Side-chain replacements in a minibinder against MepB

The surface that this minibinder covered on MepB, a protein from Gammaproteobacteria, consisted mostly of strands and loops. It ran from an acidic loop, across a patch of aromatic and aliphatic side chains, to a region rich in lysine and arginine. The 65-residue binder lay against it with two helices and a C-terminal loop.

Target sequence: MNNIKIEYVNVAWVNDALKDDIPHSFKAFVETILEPIASDSVSHVQRDIESDEYGALSFDFNGKRCLFRQAKTTPTKVGQFVTIWKRDTLTSEIAPFHINDGIDIVVIASFDHEQKGYFIFNNELLGNKGVFTKNGKQGKRAIRVYAPWVKTMVKQAINTQQWQRLHFVQLSNNSETLVNKAKLLLNKGTI

Starting binder sequence: QNFTPEQLKERARLRKELMVVLDQKTAVYYKIRAGNSPALQAELKALYEKFMALMNALMPEDNQQ

Predicted complex (target, then binder):
Amino acid sequence: MNNIKIEYVNVAWVNDALKDDIPHSFKAFVETILEPIASDSVSHVQRDIESDEYGALSFDFNGKRCLFRQAKTTPTKVGQFVTIWKRDTLTSEIAPFHINDGIDIVVIASFDHEQKGYFIFNNELLGNKGVFTKNGKQGKRAIRVYAPWVKTMVKQAINTQQWQRLHFVQLSNNSETLVNKAKLLLNKGTI
Amino acid sequence: QNFTPEQLKERARLRKELMVVLDQKTAVYYKIRAGNSPALQAELKALYEKFMALMNALMPEDNQQ
Repeated sequence: MNNIKIEYVNVAWVNDALKDDIPHSFKAFVETILEPIASDSVSHVQRDIESDEYGALSFDFNGKRCLFRQAKTTPTKVGQFVTIWKRDTLTSEIAPFHINDGIDIVVIASFDHEQKGYFIFNNELLGNKGVFTKNGKQGKRAIRVYAPWVKTMVKQAINTQQWQRLHFVQLSNNSETLVNKAKLLLNKGTI
Repeated sequence: QNFTPEQLKERARLRKELMVVLDQKTAVYYKIRAGNSPALQAELKALYEKFMALMNALMPEDNQQ
């Protein structure tokens, strides 16, 4: 049986052969955002090969269990697509995450040429927005994300972008401002 | 959503096909790590495209949310 998980124990965020498998967008997130917040606080990095096209991995940061994904542009729709699912242990099929699965944060990189940033969604938000399964209401296996620079024209996309942008940090020359916002979002900041 | 019995049967078939495609992608991933080639990259790309088609068929509403 093929191993679908690759774990990197005690990873220092420097280039080496094992880190060549780590998505560039995740390395940038760690170096630009996480390290300034709390040095040497990333651990238990585990890649998910089944969603490798989305840079899928999980990691621990500052006592929180986090998922990471890089969203992808698709040919016919605005915004970007990203998978956020697990294998169900009973059926071995893909399933939405549940609010009780022990995932505290989902980070989704949105890179589009020179415009780059990260959505930082906490567990409570994802449950309330129907992405994670909550109280018997089934979540989603994939979502679209709409970075603030995307022009949304359809009501549902506009409404989704409106709440998503509250949880978005855009990479810019002003690193202190983006780090401060990211810190609030990572600590279940009240937005 | 209320699906008809025929729709539920087709969705179950598509979910099983999706899992086959995921297993195939994992196998190709490990072949690439053992020795990459343009043929293996093309195979992975085709499997990814098949994966996307199945996802779109199963979750068309989720593309907007």

At the start, the binder's first helix reached from target Glu93 and Ile94 past Trp85 to the acidic loop around Glu50 and Glu53. Its second helix met target Tyr54, Phe81 and Thr83, and its tail extended toward target Arg141 and Gln156. All structures and changes in binding came from computation, not from measurement. Each candidate was made from, and compared with, the working design, meaning the best design up to that point.

1. Met19Tyr, Leu22Met and Tyr30Leu together gave a far poorer predicted binder. In the first helix, Tyr19 hydrogen-bonded to target Glu93 and the Ile94 backbone but gave up methionine's contact with target Arg87. Met22 kept leucine's contact with target Trp85 and also reached Glu50, Arg87 and Ile94. Tyr30 had rested on target Asn2, Asn3 and Ile49 and bonded to the Asn3 backbone, whereas Leu30 only grazed the surface. No single replacement could be blamed, but new contacts evidently did not guarantee a gain.

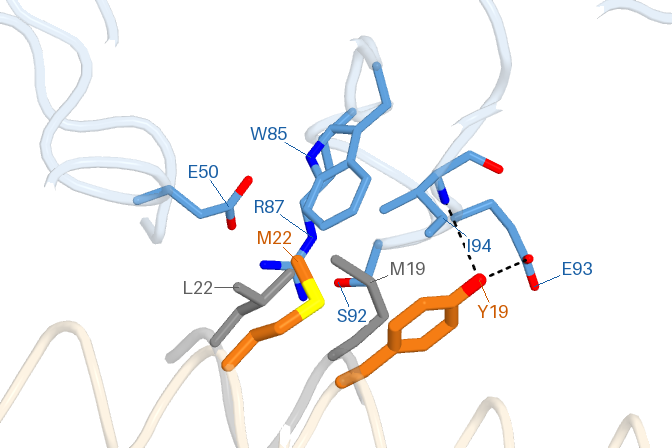
Met19Tyr and Leu22Met near target Trp85, Arg87, Glu93 and Ile94, with old side chains gray, new ones orange and target residues blue. Here and below, any dashes link polar atoms that lie close in one sampled model; only those that persist from model to model count as bonds in the text.

2. With Arg15Glu, Leu18Met and Met55Lys, computed binding went down sharply. The binder could not be placed reliably, so its new contacts were unknown. In the first helix, Arg15 had formed a salt bridge with target Glu93, and Leu18 had leaned on target Ile94. Glu15 may have turned attraction into repulsion, while Lys55, in the second helix, may have brought an unwelcome charge near target Phe81 and Ile94.

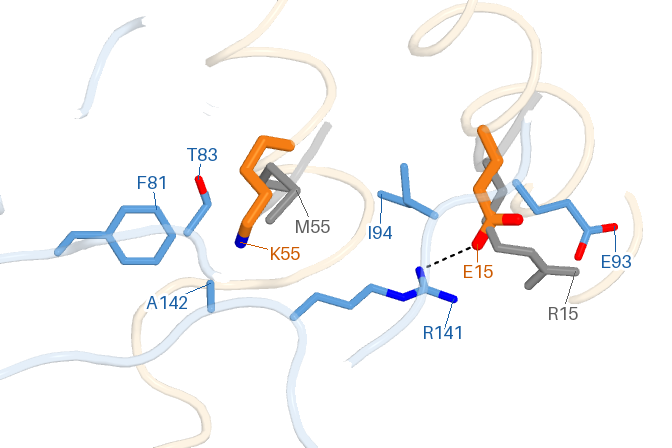
Met55Lys and Arg15Glu with target Phe81, Thr83, Glu93, Ile94 and Arg141.

3. Lys25Arg, Phe51Arg and Asp62Pro made predicted binding much weaker, and no dependable arrangement of the complex emerged. Lys25 had paired with target Glu53, Phe51 in the second helix had rested on target Thr83, and Asp62 in the tail had only skimmed the target. Exchanging an aromatic ring for a charge could have spoiled the packing, and proline could have constrained the tail, but these effects were not separated.

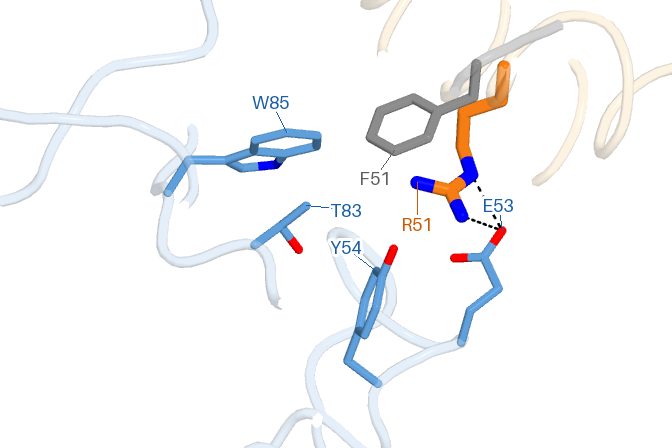
Phe51Arg with target Glu53, Tyr54, Thr83 and Trp85.

4. Lys25Arg alone produced a poorer predicted binder. Arginine kept both the salt bridge to target Glu53 and the hydrogen bond to the Glu50 backbone, so its own contacts did not explain the decline. Elsewhere, binder Leu18 lost its packing against target Ile94, as did binder Tyr48 against target Tyr54. The bulkier arginine may have nudged the helices even though it preserved the charge.

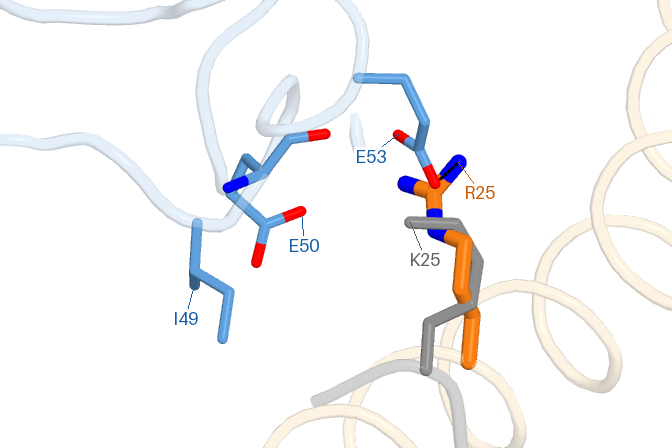
Lys25Arg beside target Ile49, Glu50 and Glu53.

5. The candidate carrying Leu22Glu, Lys25Phe and Asn63Leu was a much poorer predicted binder. Its position on the target was uncertain, leaving only the old contacts as clues. Leu22 had lain against target Trp85, a ring that generally suits a nonpolar neighbor better than a carboxylate. Phe25 could not have reproduced lysine's salt bridge to target Glu53, and Leu63 removed a polar group beside target Lys77. The starting sequence remained the working design.

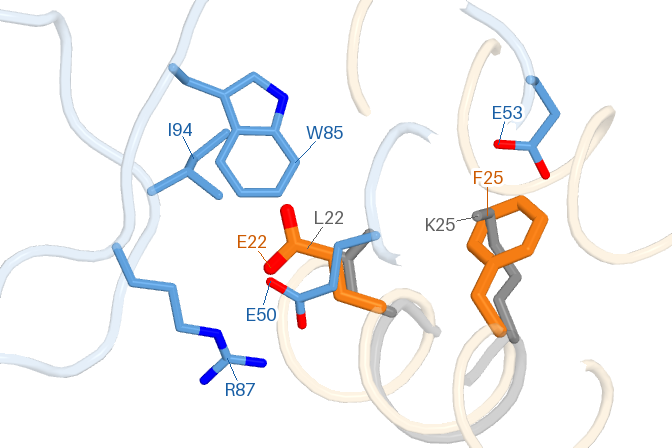
Leu22Glu and Lys25Phe laid onto the earlier design's pose, with target Glu50, Glu53, Trp85 and Arg87.

6. With Tyr29Lys, Tyr48Glu and Gln65Asp, computed binding went up. In the first helix, Tyr29 had touched target Ile6 and Ile49 and hydrogen-bonded to Arg47. Lys29 instead engaged the target's acidic loop, forming a salt bridge with Glu53, bonding to the backbone of Ile49 and Glu50, and lying against Asp52. A flexible, positive side chain is well suited to such a cluster of oxygen atoms. In the second helix, Glu48 gave up tyrosine's contacts with target Tyr54 and Lys72 and sat near the similarly charged Glu53, while Asp65 stayed against target Gln156. All three replacements entered the working design, though this candidate alone could not show which had helped.

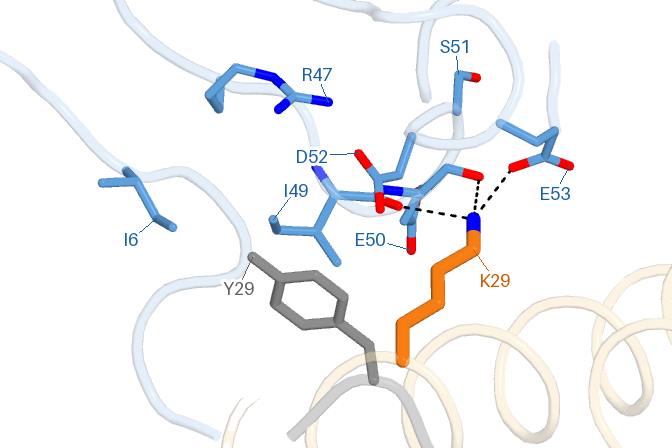
Tyr29Lys among target Ile6, Arg47, Ile49, Glu50, Asp52 and Glu53.

7. Lys29Tyr, a return to the original residue, weakened predicted binding. Tyrosine still lay against target Ile49 and Asp52, but the backbone hydrogen bonds and the salt bridge with Glu53 disappeared. Because only this position changed, the comparison showed that Lys29 contributed, probably through those polar interactions.

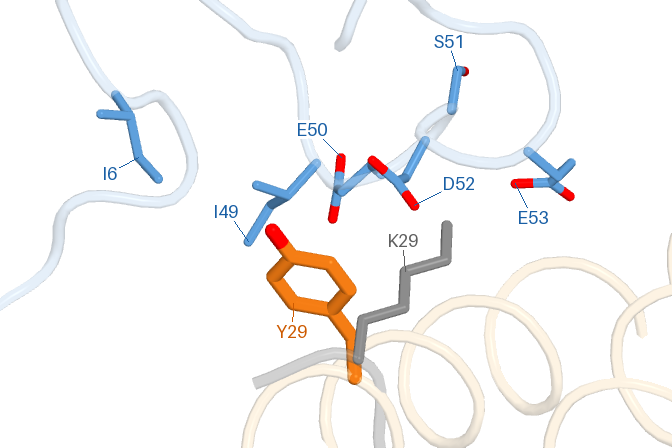
Lys29Tyr with target Ile49, Glu50, Asp52 and Glu53.

8. Asp65Tyr lowered computed binding. At the tip of the binder's tail, aspartate had sat against target Gln156, whereas tyrosine merely brushed Gln156 and Arg144. A small acid may have suited this basic part of the target better than a large neutral ring, and Asp65 was retained.

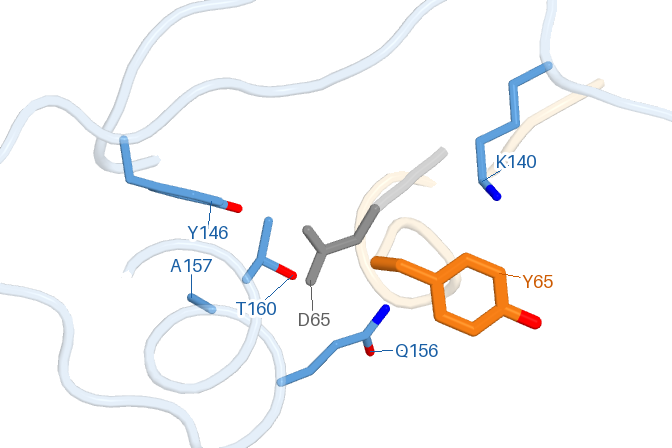
Asp65Tyr near target Lys140, Tyr146, Gln156 and Ala157.

9. Predicted binding was weaker with Lys25Arg, Arg33Trp and Asp65Leu. Arg33, in the first helix, had formed salt bridges with target Asp21 and Asp52, which tryptophan exchanged for contact with Ile6. Leu65 lay against target Thr74 and Phe81 instead of Gln156. Arg25 still paired with target Glu53, but the whole binder shifted, breaking the bridge from its Arg15 to target Glu93. Since Lys25Arg had already been harmful alone, the cost of the other replacements was unclear.

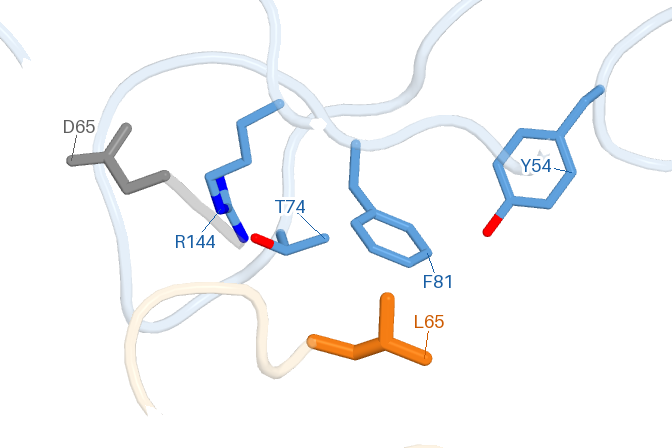
Asp65Leu with target Tyr54, Thr74, Phe81 and Arg144, the old binder laid onto the new pose.

10. Arg33Lys, Glu61Asp and Gln64Phe yielded a poorer predicted binder. Lys33 kept the bridge to target Asp21 but not the one to Asp52, and neither acid at binder position 61 made lasting contact. Phe64 settled against target Phe81 and Ala142, where glutamine had only grazed Arg144. Farther away, binder Met19 parted from target Arg87. This mixture of gains and losses pointed to no clear cause.

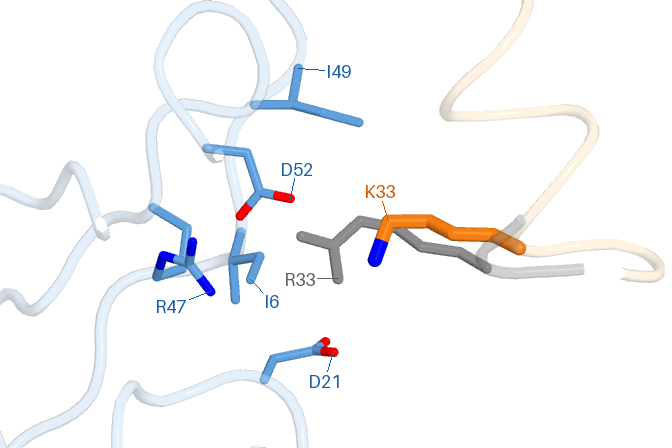
Arg33Lys beside target Asp21, Arg47, Ile49 and Asp52.

11. Met59Trp made a better predicted binder. In the loop after the second helix, methionine had contacted target Arg141, while tryptophan spanned both Arg141 and Ile94. A broad indole ring can lie along an arginine and cover an aliphatic side chain at the same time, which may have steadied the tail. In keeping with that idea, binder Asp65 gained a salt bridge with target Arg144 and contact with Lys77. Trp59 joined the working design.

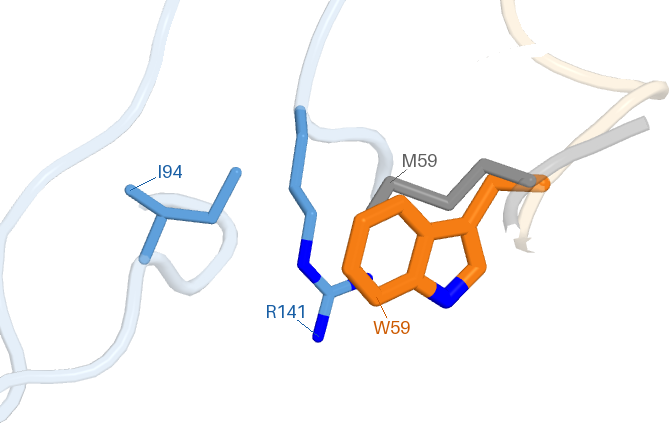
Met59Trp with target Ile94 and Arg141.

12. After Arg33His, Met55Val and Asp62Leu, computed binding fell steeply. His33 touched the target's Leu18 and lacked arginine's bridges to Asp21 and Asp52. In the tail, Asp62 had hydrogen-bonded to the backbone of target Arg141, which a leucine side chain cannot do. Both Leu62 and Val55, whose predecessor had made only glancing contact, now met target Phe81. The added nonpolar contact apparently failed to make up for the lost polar interactions.

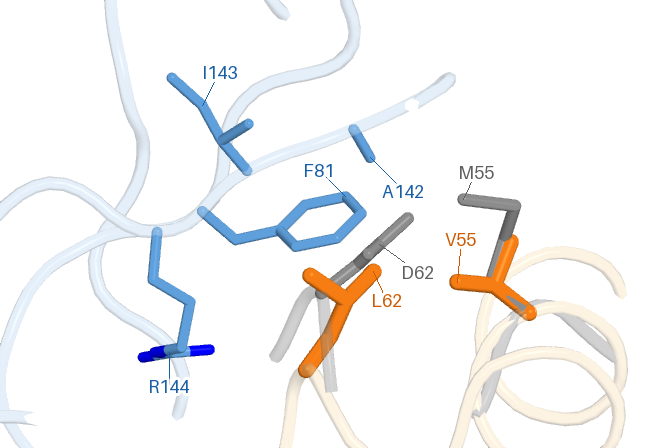
Asp62Leu and Met55Val with target Phe81, Ala142, Ile143 and Arg144, the old binder laid onto the new pose.

13. Trp59Leu left predicted binding far weaker. Leucine lost tryptophan's hold on target Ile94 and Arg141 and scarcely reached Ala142. Binder Asp62 also lost its hydrogen bond to the target's Arg141 backbone. As both methionine and leucine fared worse than tryptophan, hydrophobic character alone seemed insufficient here, and the ring's size and flat shape probably mattered.

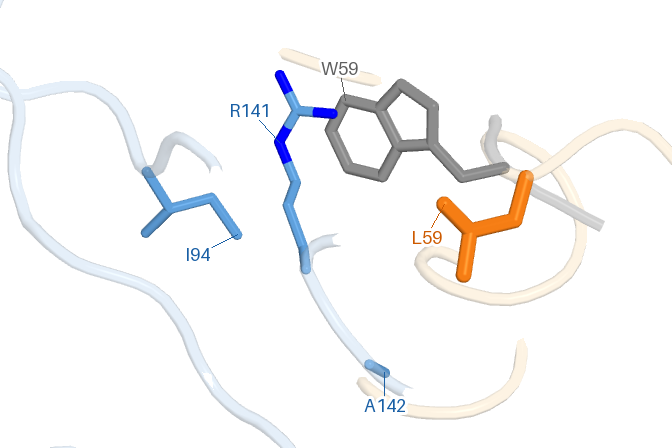
Trp59Leu near target Ile94, Arg141 and Ala142.

14. Gln64Thr left computed binding about the same. Glutamine had hydrogen-bonded to target Gln156, whereas threonine only brushed Lys77, and the bond from binder Asp65 to target Tyr146 also vanished. These bonds near the chain's end may have been worth little, or a new salt bridge from binder Lys29 to target Asp52 may have offset them. The working design kept Gln64.

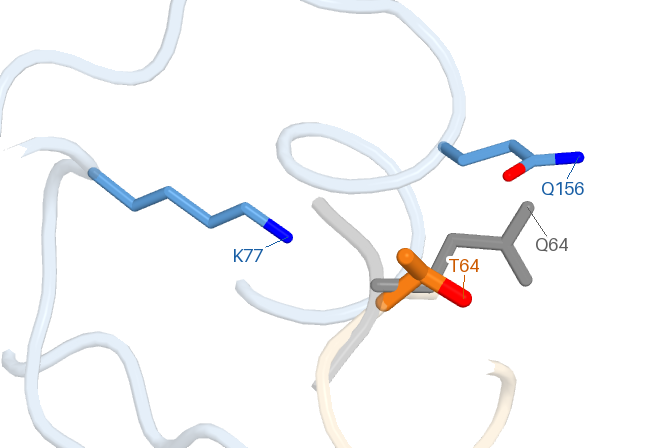
Gln64Thr with target Lys77 and Gln156.

15. With Ala27Glu, Tyr30Arg and Arg33Lys, all in the first helix, predicted binding was essentially unchanged. Ala27 had hardly reached the target, and Glu27 found no regular partner. Arg30 preserved tyrosine's contact with target Ile49, though not with Ile4, and Lys33 bridged to target Asp21 but not Asp52. This tolerance suggested that Arg33Lys need not have caused the decline in candidate 10. None of the three was carried forward.

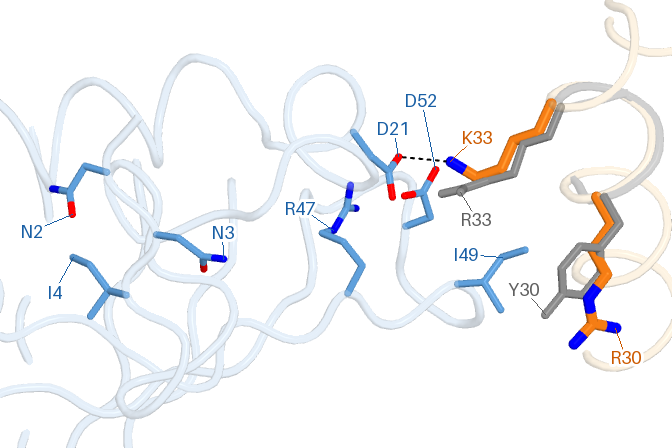
Arg33Lys and Tyr30Arg among target Ile4, Asp21, Arg47, Ile49 and Asp52.

16. Ala34Lys made no appreciable difference to computed binding. Neither side chain at this first-helix position engaged the target consistently, so the added charge presumably had no partner close enough to matter. Alanine stayed.

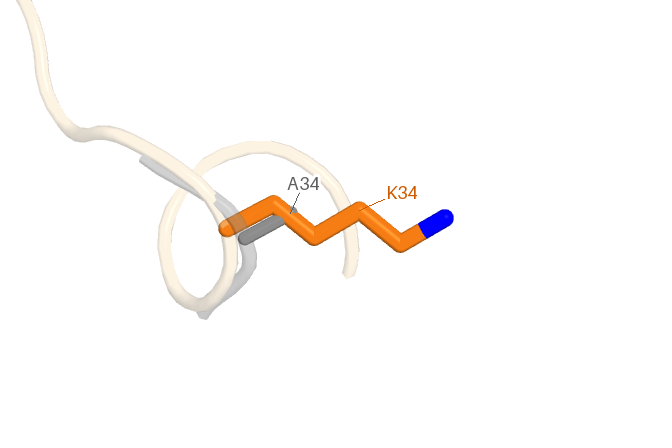
Ala34Lys, with no target residue close enough to be drawn.

17. Leu22Met, Arg33Leu and Met52Gln resulted in weaker predicted binding. Met22 reached target Glu50 and Ile94 as well as Trp85, but Leu33 lost all of arginine's contacts, and Gln52 in the second helix no longer lay against target Phe81. The binder shifted, and its Arg15 left target Glu93 for the neighborhood of the positively charged Arg141. Losing a foothold on each helix may have allowed that movement.

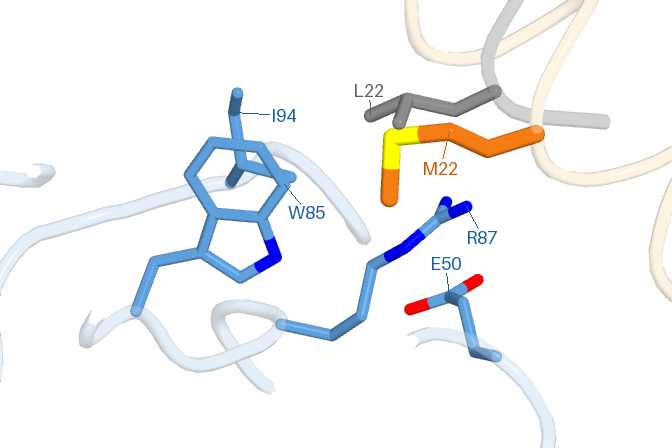
Leu22Met with target Glu50, Trp85, Arg87 and Ile94.

The best design overall was candidate 11, which carried Tyr29Lys, Tyr48Glu, Met59Trp and Gln65Asp. It was a far better predicted binder than the starting design, and its interface was modelled with confidence.

Final binder sequence: QNFTPEQLKERARLRKELMVVLDQKTAVKYKIRAGNSPALQAELKALEEKFMALMNALWPEDNQD

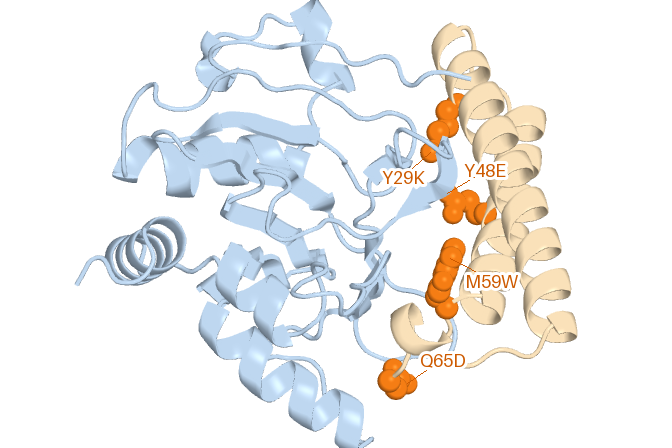
The whole final complex, with the target pale blue, the binder pale orange and the side chains that differ from the start shown as orange spheres.

The predictions most clearly favored three binder residues, each tested by a single replacement. Lys25 and Lys29 faced the target's acidic loop and paired with Glu53, outperforming arginine and tyrosine respectively. Trp59 laid a large aromatic surface across target Ile94 and Arg141, which neither methionine nor leucine matched.

The rest of the favored interface had less direct support. Nonpolar side chains at binder positions 18, 19, 22, 51 and 52 covered target Ile94, Trp85, Thr83 and Phe81. Around them, binder Arg15 paired with target Glu93, binder Asp23 with target Arg87, and a positive residue at binder position 33 with target Asp21. In the tail, small acids at positions 62 and 65 met the target's Arg141 backbone and Arg144 side chain. Binder Glu48 was never tested alone and sat near a like charge, so it could not be counted as a requirement.

The predictions argued against combinations that put charges into the nonpolar patch, reversed the charge at binder position 15, removed the positive charge at 33, or replaced the tail's polar residues with hydrophobic ones. Binder positions 27, 30, 34 and 64 tolerated the polar replacements tried but gained nothing evident from them. Overall, computed binding to MepB favored lysines at its acidic loop, nonpolar cover over its strands, and a tryptophan followed by a polar, acidic tail at its basic end.